The target was an AbrB family transcriptional regulator from Syntrophoarchaeum.

Target sequence: MIEINRVITKKILEGGKITIPKDIIVRFNIKPNDKLKCETKGHTFIKPVIANNRITIPIEIREILKLKKGDRTDITIISKIEDFDVNLAGLMRSEKKGRKKNKQL

Starting minibinder sequence: SLLEERAKAEIRSELLIKKEKYKAQMSKLPKNLSERNLRRIKNAIIEKAIKHYKIMFTFMKDSDVEDFVNSVVDNMFPEIIAQ

Predicted starting complex, target first:
Amino acid sequence: MIEINRVITKKILEGGKITIPKDIIVRFNIKPNDKLKCETKGHTFIKPVIANNRITIPIEIREILKLKKGDRTDITIISKIEDFDVNLAGLMRSEKKGRKKNKQL
Amino acid sequence: SLLEERAKAEIRSELLIKKEKYKAQMSKLPKNLSERNLRRIKNAIIEKAIKHYKIMFTFMKDSDVEDFVNSVVDNMFPEIIAQ
């Protein structure tokens, strides 16, 4: 989890999508399938970053707030939750190093 | 609860996608890895998944996330290591 805490104002696109500004993408190294925790007008949501650096405001929130395509809204990007992964080759190399060190200590 | 069942469905779906990634990585490793190395691989996957999903689903008890992730990974791990 990496804190971002940036407020953006964005136009809502087709399907409830908004584009995350490129400067935020680069500064926080946001990659495809990372999830962003966001807030708009008191409603918090967590959604994955999809194609073209976009996230979707959940339809439930859009219905409550009466947000439609073309509307502009403020969104606070609170944090990034990185997609997890395990590099199996790296894990095997690390184990061999650790065993050698422990034997010599 | 409906919220918990939706979270479990999401966890299972994402882990199924990762299963295919790990199968591909396993095919690039030496064959006949030791039981210890296979256990290390399994535990690394479980530990990272638990950490991730606890952050995602704070409304679930930690033990419930742990138990469910262990169950899902235990079920798919034989396929991940099949050669």
């Amino acid at each position: 989890m990496i804190e971002i805490n940036r407020v953006i104002t964005k136009k809502i696109l087709e399907g409830g999508k908004i584009t995350i500004p490129k400067d935020i993408i680069v500064r926080f190294n946001i990659k495809p399938n990372d999830k962003l925790k966001c807030e708009t007008k008191g409603h918090t949501f967590i959604k994955p970053v999809i194609a073209n650096n976009r996230i979707t405001i959940p339809i439930e929130i859009r219905e409550i707030l009466k947000l439609k395509k073309g509307d502009r809204t403020d969104i606070t990007i609170i944090s990034k939750i990185e997609d997890f992964d395990v590099n199996l080759a790296g894990l095997m190399r690390s184990e061999k190093k650790g065993r050698k060190k422990n034997k010599q200590l | 609860s409906l919220l918990e069942e939706r979270a479990k469905a999401e966890i299972r779906s994402e882990l199924l996608i990762k299963k295919e990634k790990y199968k591909a990585q396993m095919s690039k490793l030496p064959k006949n890895l030791s039981e210890r190395n296979l256990r290390r691989i399994k535990n690394a996957i479980i530990e990272k998944a638990i950490k991730h999903y606890k952050i995602m689903f704070t409304f679930m008890k930690d033990s419930d996330v742990e138990d469910f992730v262990n169950s899902v990974v235990d079920n798919m791990f034989p396929e991940i290591i099949a050669q």

Nothing was measured in the laboratory; every structure and outcome was a computational prediction.

The first step changed binder Tyr22 to Val and His52 to Lys. Tyr22 had hydrogen-bonded to target Asp85 and the Val86 backbone, and His52 to target Lys35 and the Glu82 backbone. The variant was predicted to lose affinity, so the starting design remained the baseline. Lys52 formed a salt bridge with target Asp83, but Val22 only grazed target Leu88, and the lost hydrogen bonds probably outweighed the new pairing.

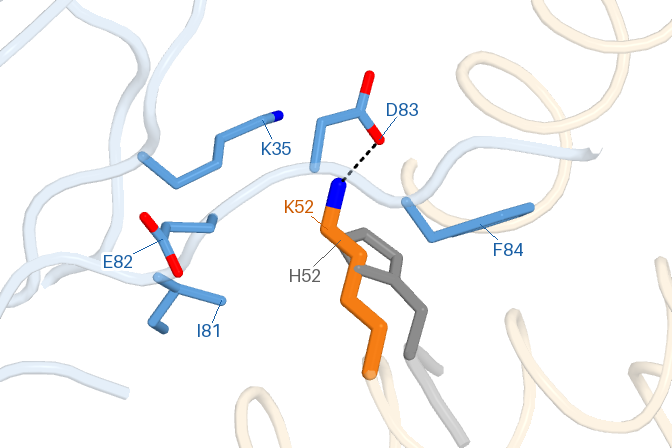
Binder His52 (gray) changed to Lys (orange), with target Lys35, Asp83, Phe84 and their neighbours in blue. Dashes in these pictures mark polar contacts in a single prediction; the description keeps to bonds found in a majority of the models.

Next, Ile45 was changed to Trp and Ile55 to Phe. Ile45 had brushed target Phe84 and Val86, while Ile55 lay against target Ile81. The computed effect on binding was strongly negative. Phe55 added target Met1 and Trp45 gained nothing, while binder Gln25 lost target Leu88, suggesting that the larger rings shifted the binder.

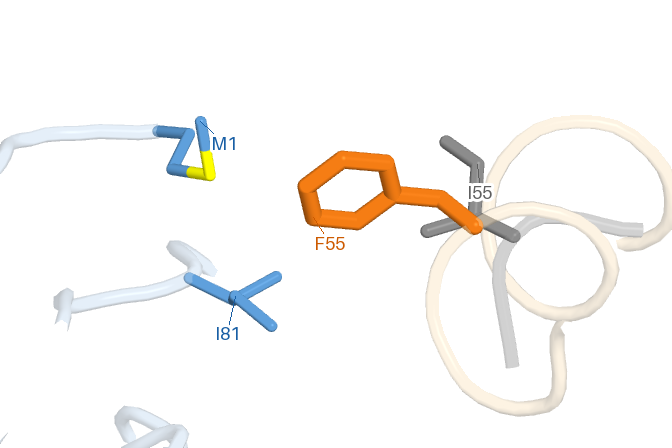
Ile55 to Phe, beside target Met1 and Ile81.

The third step changed Met26, which rested on target Leu88, to Phe, and the lightly engaged Ile45 to Asn. The modelled variant associated far less readily than the baseline. No reliable arrangement of the complex emerged, so contacts could not explain the loss.

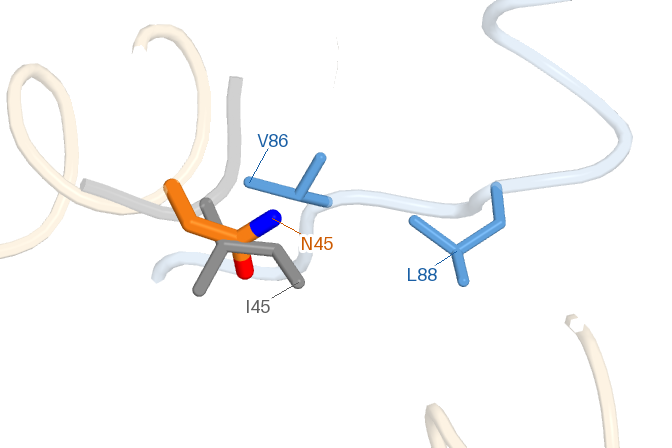
Ile45 to Asn, near target Val86 and Leu88.

Glu10 to Thr was then paired with Ala49 to Glu. Glu10 had scarcely reached target Lys35, whereas Ala49 sat against target Phe84. The changes seemed to hurt predicted binding badly. The binder's placement became uncertain, plausibly because a longer, charged side chain fitted poorly against the target's aromatic ring, although neither change was tested alone.

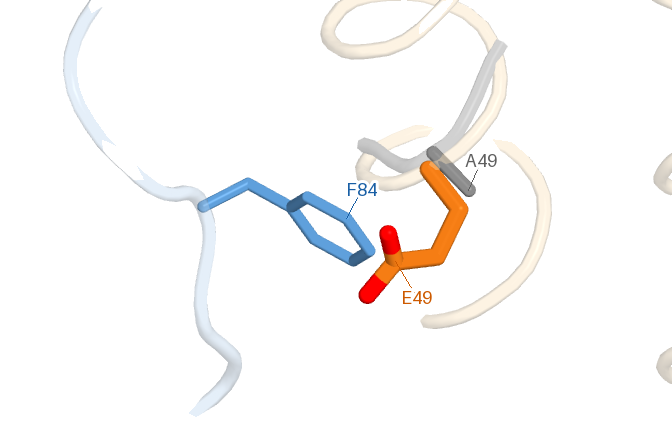
Ala49 to Glu, overlaid on the baseline pose beside target Phe84.

The fifth step changed Glu10 to Arg and Ile45 to Glu, replacing marginal contacts with target Lys35 and with target Phe84 and Val86, respectively. Computed binding came out much weaker than for the baseline. There was no dependable pose, though a carboxylate beside nonpolar target residues may have been costly.

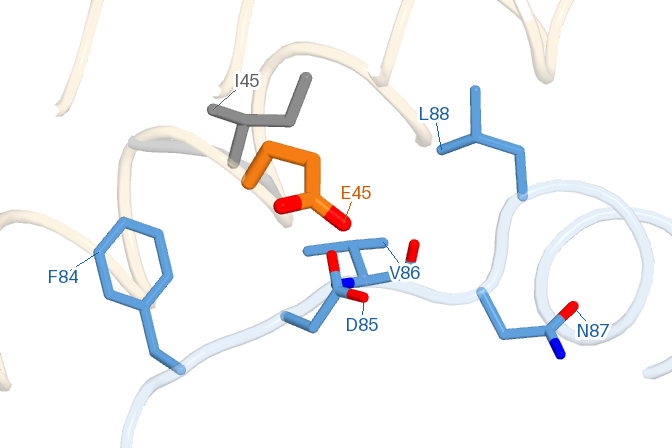
Ile45 to Glu, overlaid on the baseline pose near target Phe84, Val86 and Leu88.

Tyr22 was next changed to Trp, and Ile55 to Gln. Besides its hydrogen bonds, Tyr22 had covered target Val86 and Leu88; Ile55 had touched target Ile81. According to the prediction, the pair probably enhanced recognition, and it became the baseline. Trp22 lay against target Phe84, while Gln55 kept target Ile81 and hydrogen-bonded to the Met1 backbone. Either the aromatic packing or the new bond could have supplied the gain.

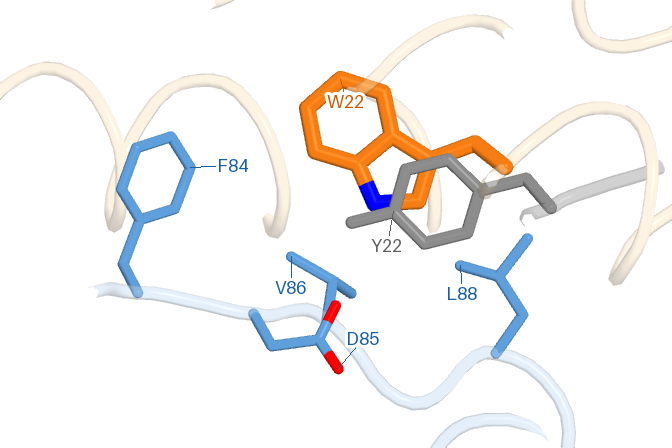
Tyr22 to Trp, with target Phe84, Asp85, Val86 and Leu88.

The seventh step changed Trp22, a partner of target Phe84, to Gln, and Ala44, which skimmed target Val86 and Leu91, to Phe. This variant was expected to lose much affinity. Phe44 packed against both target neighbours, but Gln22 touched target Val86 instead of Phe84. As with valine earlier, losing the ring at position 22 was a plausible cause.

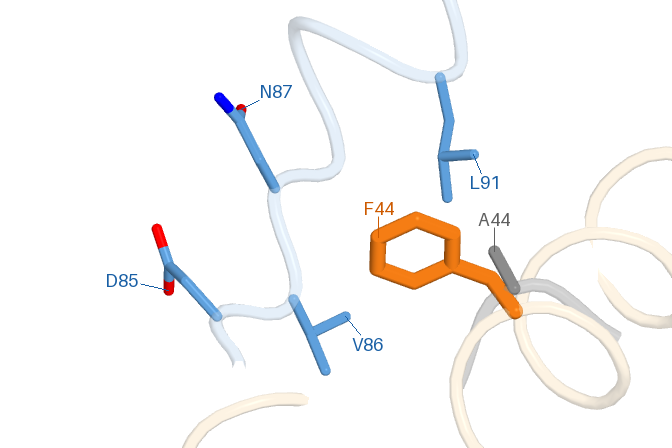
Ala44 to Phe, facing target Val86 and Leu91.

Lys48 to Phe and Tyr53 to Trp followed. Both original residues had contacted target Phe84, and Lys48 also met target Val86 and hydrogen-bonded to the Asp85 backbone. The predicted effect was strongly negative. The rings preserved the packing, but the backbone bond disappeared, as did the bond from binder His52 to target Lys35. Aromatic bulk apparently could not replace these polar links.

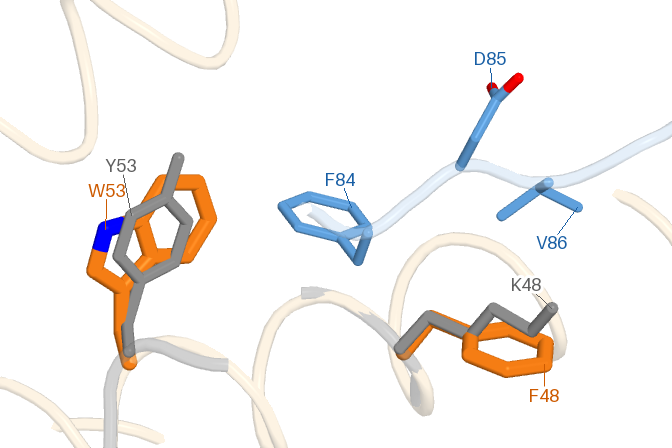
Lys48 to Phe and Tyr53 to Trp, around target Phe84, Asp85 and Val86.

The ninth step changed Arg36 to Leu and Ile45 to Tyr. Arg36 had formed a salt bridge with target Glu95, and Ile45 by now packed against target Val86. The variant was predicted to associate about as readily as the baseline, which was retained. Leu36 made no lasting contact, while Tyr45 kept target Val86. The bridge thus appeared dispensable, although a new bond from binder Gln25 to target Asp85 may have compensated.

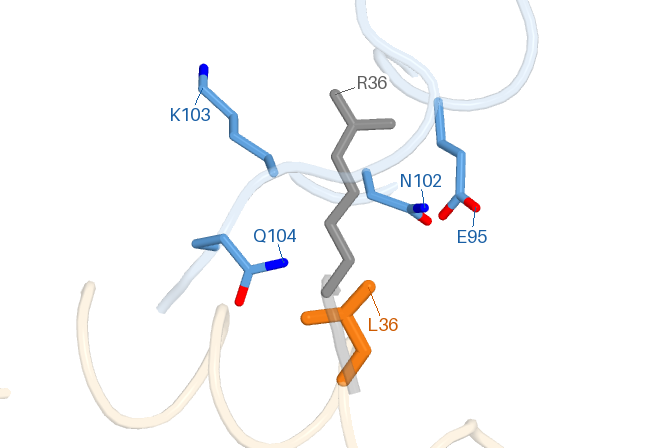
Arg36 to Leu, with target Glu95 and Asn102 through Gln104.

Gln55 to Tyr was then combined with Met56 to Val. Gln55 had engaged target Ile81 and the Met1 backbone, and Met56 target Lys35 and Ile81. The changes seemed to do nothing to computed binding and were set aside. Tyr55 lay against target Met1 and Ile81, and Val56 retained only target Lys35, so new packing perhaps balanced the losses.

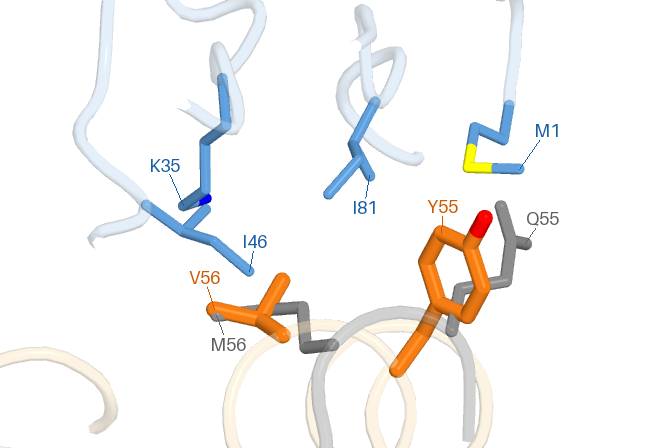
Gln55 to Tyr and Met56 to Val, among target Met1, Lys35, Ile46 and Ile81.

In the binder's loop, Leu29 and Leu33 were each changed to Tyr. Leu29 had nestled against target Ala89 and Met92, while Leu33 just reached the latter. Modelled binding came out far weaker than for the baseline. The complex could not be placed confidently, leaving crowding by the larger rings as a conjecture.

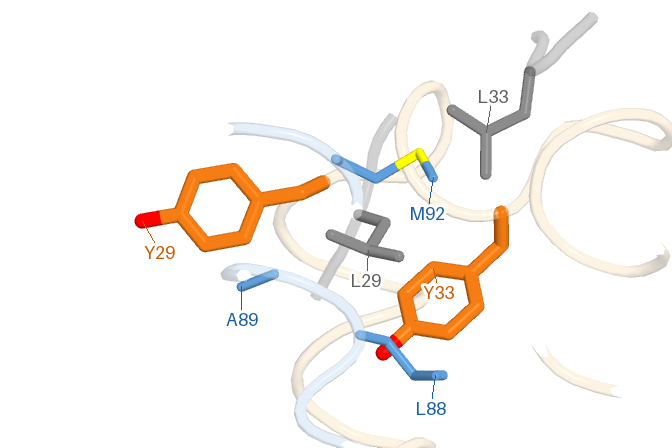
Leu29 to Tyr and Leu33 to Tyr, overlaid on the baseline pose near target Leu88, Ala89 and Met92.

The twelfth step changed Asn37 to Gln and Met56 to Gln. Asn37 had touched target Met92, and Met56 target Lys35 and Ile81. In the model, the pair probably improved recognition, and it was carried forward. The longer Gln37 also reached target Glu95, while Gln56 packed against target Lys35 and Ile46 and hydrogen-bonded to the lysine. An amide plausibly suited this partly charged, partly nonpolar patch, but either change could have been responsible.

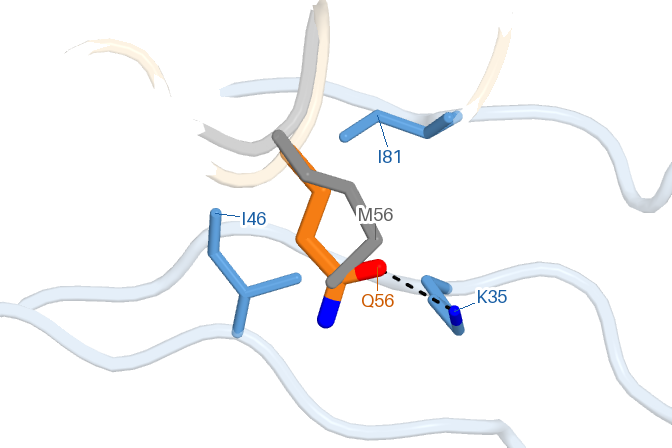
Met56 to Gln, with target Lys35, Ile46 and Ile81.

Glu14 to Asp and Lys48 to Arg came next. Glu14 had paired with target Lys35, while Lys48 bonded to the target Asp85 backbone. The variant was predicted to lose considerable affinity. Asp14 lost the salt bridge and sat near the like-charged target Asp83; Arg48 kept its packing but not the backbone bond. Since both charges were conserved, reach and geometry probably mattered.

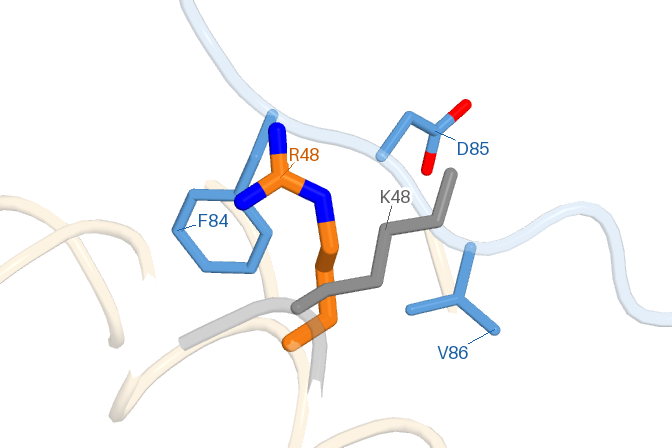
Lys48 to Arg, alongside target Phe84, Asp85 and Val86.

Lys18 alone was then changed to Asn. It had formed a salt bridge with target Asp83 and engaged both the side chain and backbone of target Phe84. The computed effect was severely negative. No trustworthy pose remained, presumably because the short, neutral asparagine could not reproduce lysine's reach, packing and charge.

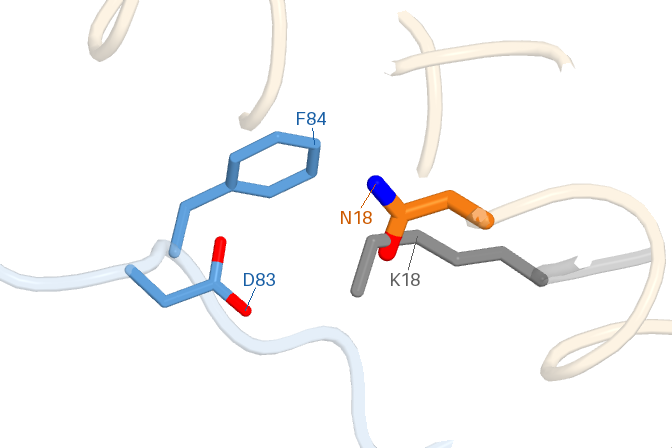
Lys18 to Asn, beside target Asp83 and Phe84.

The fifteenth step changed Arg40, which lay on target Leu91 and paired with target Glu95, to Ala. The modelled variant associated about as readily as the baseline and was not adopted. Ala40 made only glancing contact with either residue, again suggesting that a salt bridge to this target helix contributed little.

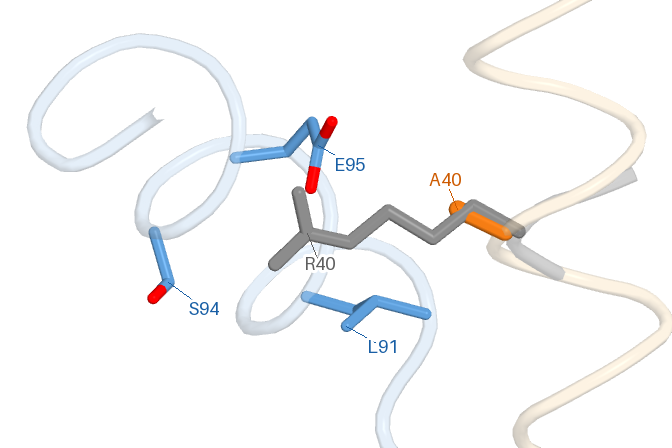
Arg40 to Ala, opposite target Leu91, Ser94 and Glu95.

Gln37 was next changed to Asp, and Gln56 to Tyr. Gln37 had contacted target Met92 and Glu95, and Gln56 had hydrogen-bonded to target Lys35. The changes seemed to hurt predicted binding. Asp37 retained only target Met92, and Tyr56 kept its packing without the hydrogen bond. Either loss could have mattered, as could placing an acid near target Glu95.

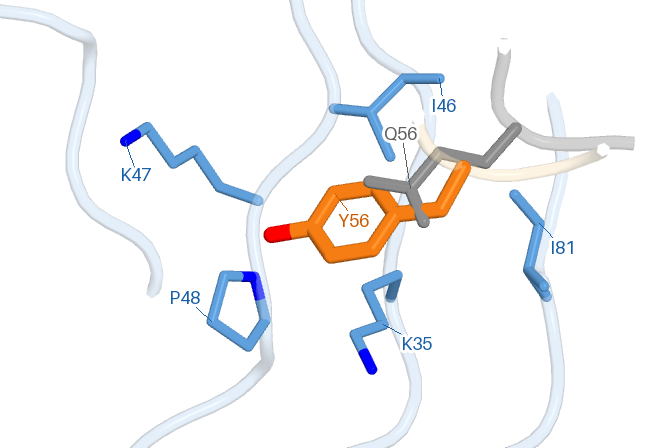
Gln56 to Tyr, with target Lys35, Ile46 and Ile81.

The seventeenth step changed only Met26, still resting on target Leu88, to Gln. Predicted binding came out stronger, and the variant became the baseline. Gln26 had no persistent target contact, but binder Trp22 gained a hydrogen bond to target Asp85. The benefit may therefore have been indirect, through a settling of the neighbouring tryptophan.

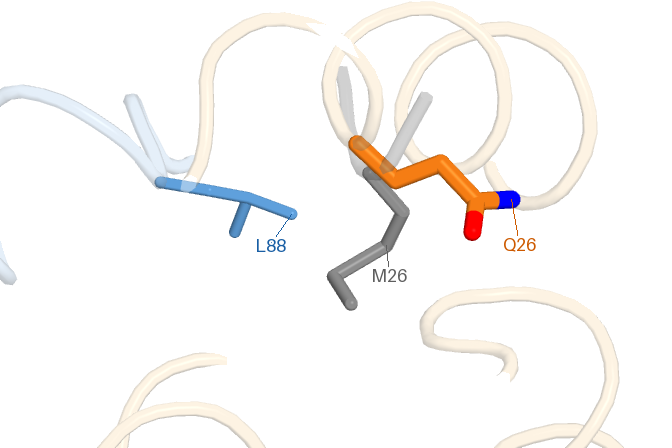
Met26 to Gln, near target Leu88.

Lys48 was then changed to Leu. It had spanned target Phe84 and Val86 while bonding to the backbone between them. According to the prediction, the change probably impaired recognition, and it was dropped. Leu48 retained only target Phe84, and binder Trp22 lost target Asp85 and Leu88. Like phenylalanine and arginine, leucine missed the backbone bond, supporting a need for lysine's long chain and terminal amine.

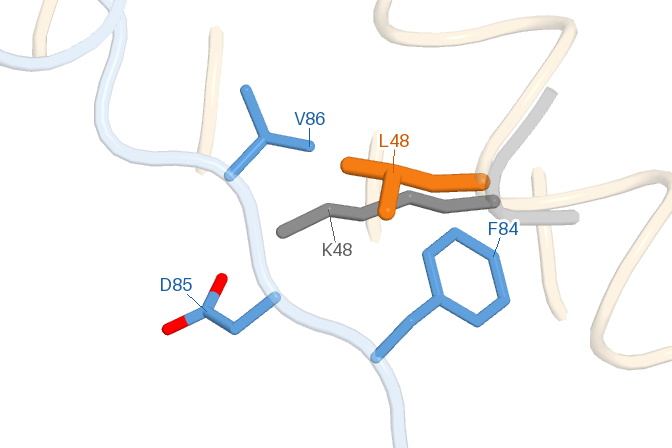
Lys48 to Leu, with target Phe84, Asp85 and Val86.

The best design overall came from the seventeenth step and was predicted to bind far better than the start. It carried Tyr22 to Trp, Met26 to Gln, Asn37 to Gln, Ile55 to Gln and Met56 to Gln.

Final sequence: SLLEERAKAEIRSELLIKKEKWKAQQSKLPKNLSERQLRRIKNAIIEKAIKHYKQQFTFMKDSDVEDFVNSVVDNMFPEIIAQ

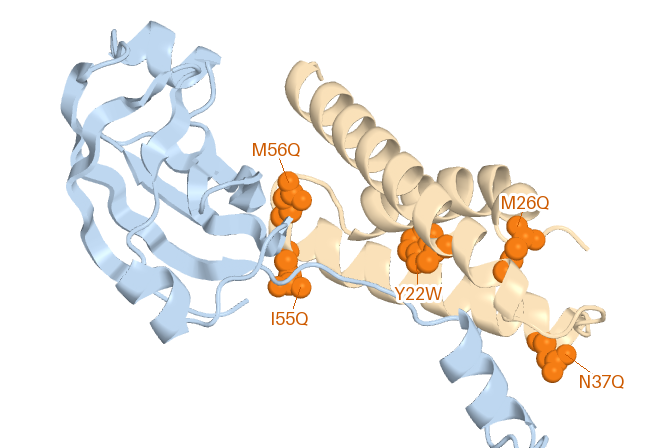
The final complex, with the target pale blue, the binder pale orange and the changed side chains as orange spheres.

The predictions favored a binder that gripped the target loop from Asp83 to Val86, surrounding Phe84 while hydrogen-bonding to the backbone. Single changes gave the clearest support to binder Lys18 and Lys48, which combined packing with a polar tip, and to glutamine over methionine at position 26. Paired changes suggested an aromatic residue at binder position 22, a small one at 49, and suitably long polar partners for target Lys35, namely Glu14, His52 and Gln56. Binder Gln37 and Gln55 accompanied gains, whereas either salt bridge to target Glu95 could be given up.

The predictions disfavored replacing either of the two lysines and, less certainly, shortening binder Glu14, placing acids at binder positions 45 or 49, or enlarging the loop leucines. Extra packing generally failed to raise predicted affinity when well-placed hydrogen bonds were lost and not replaced.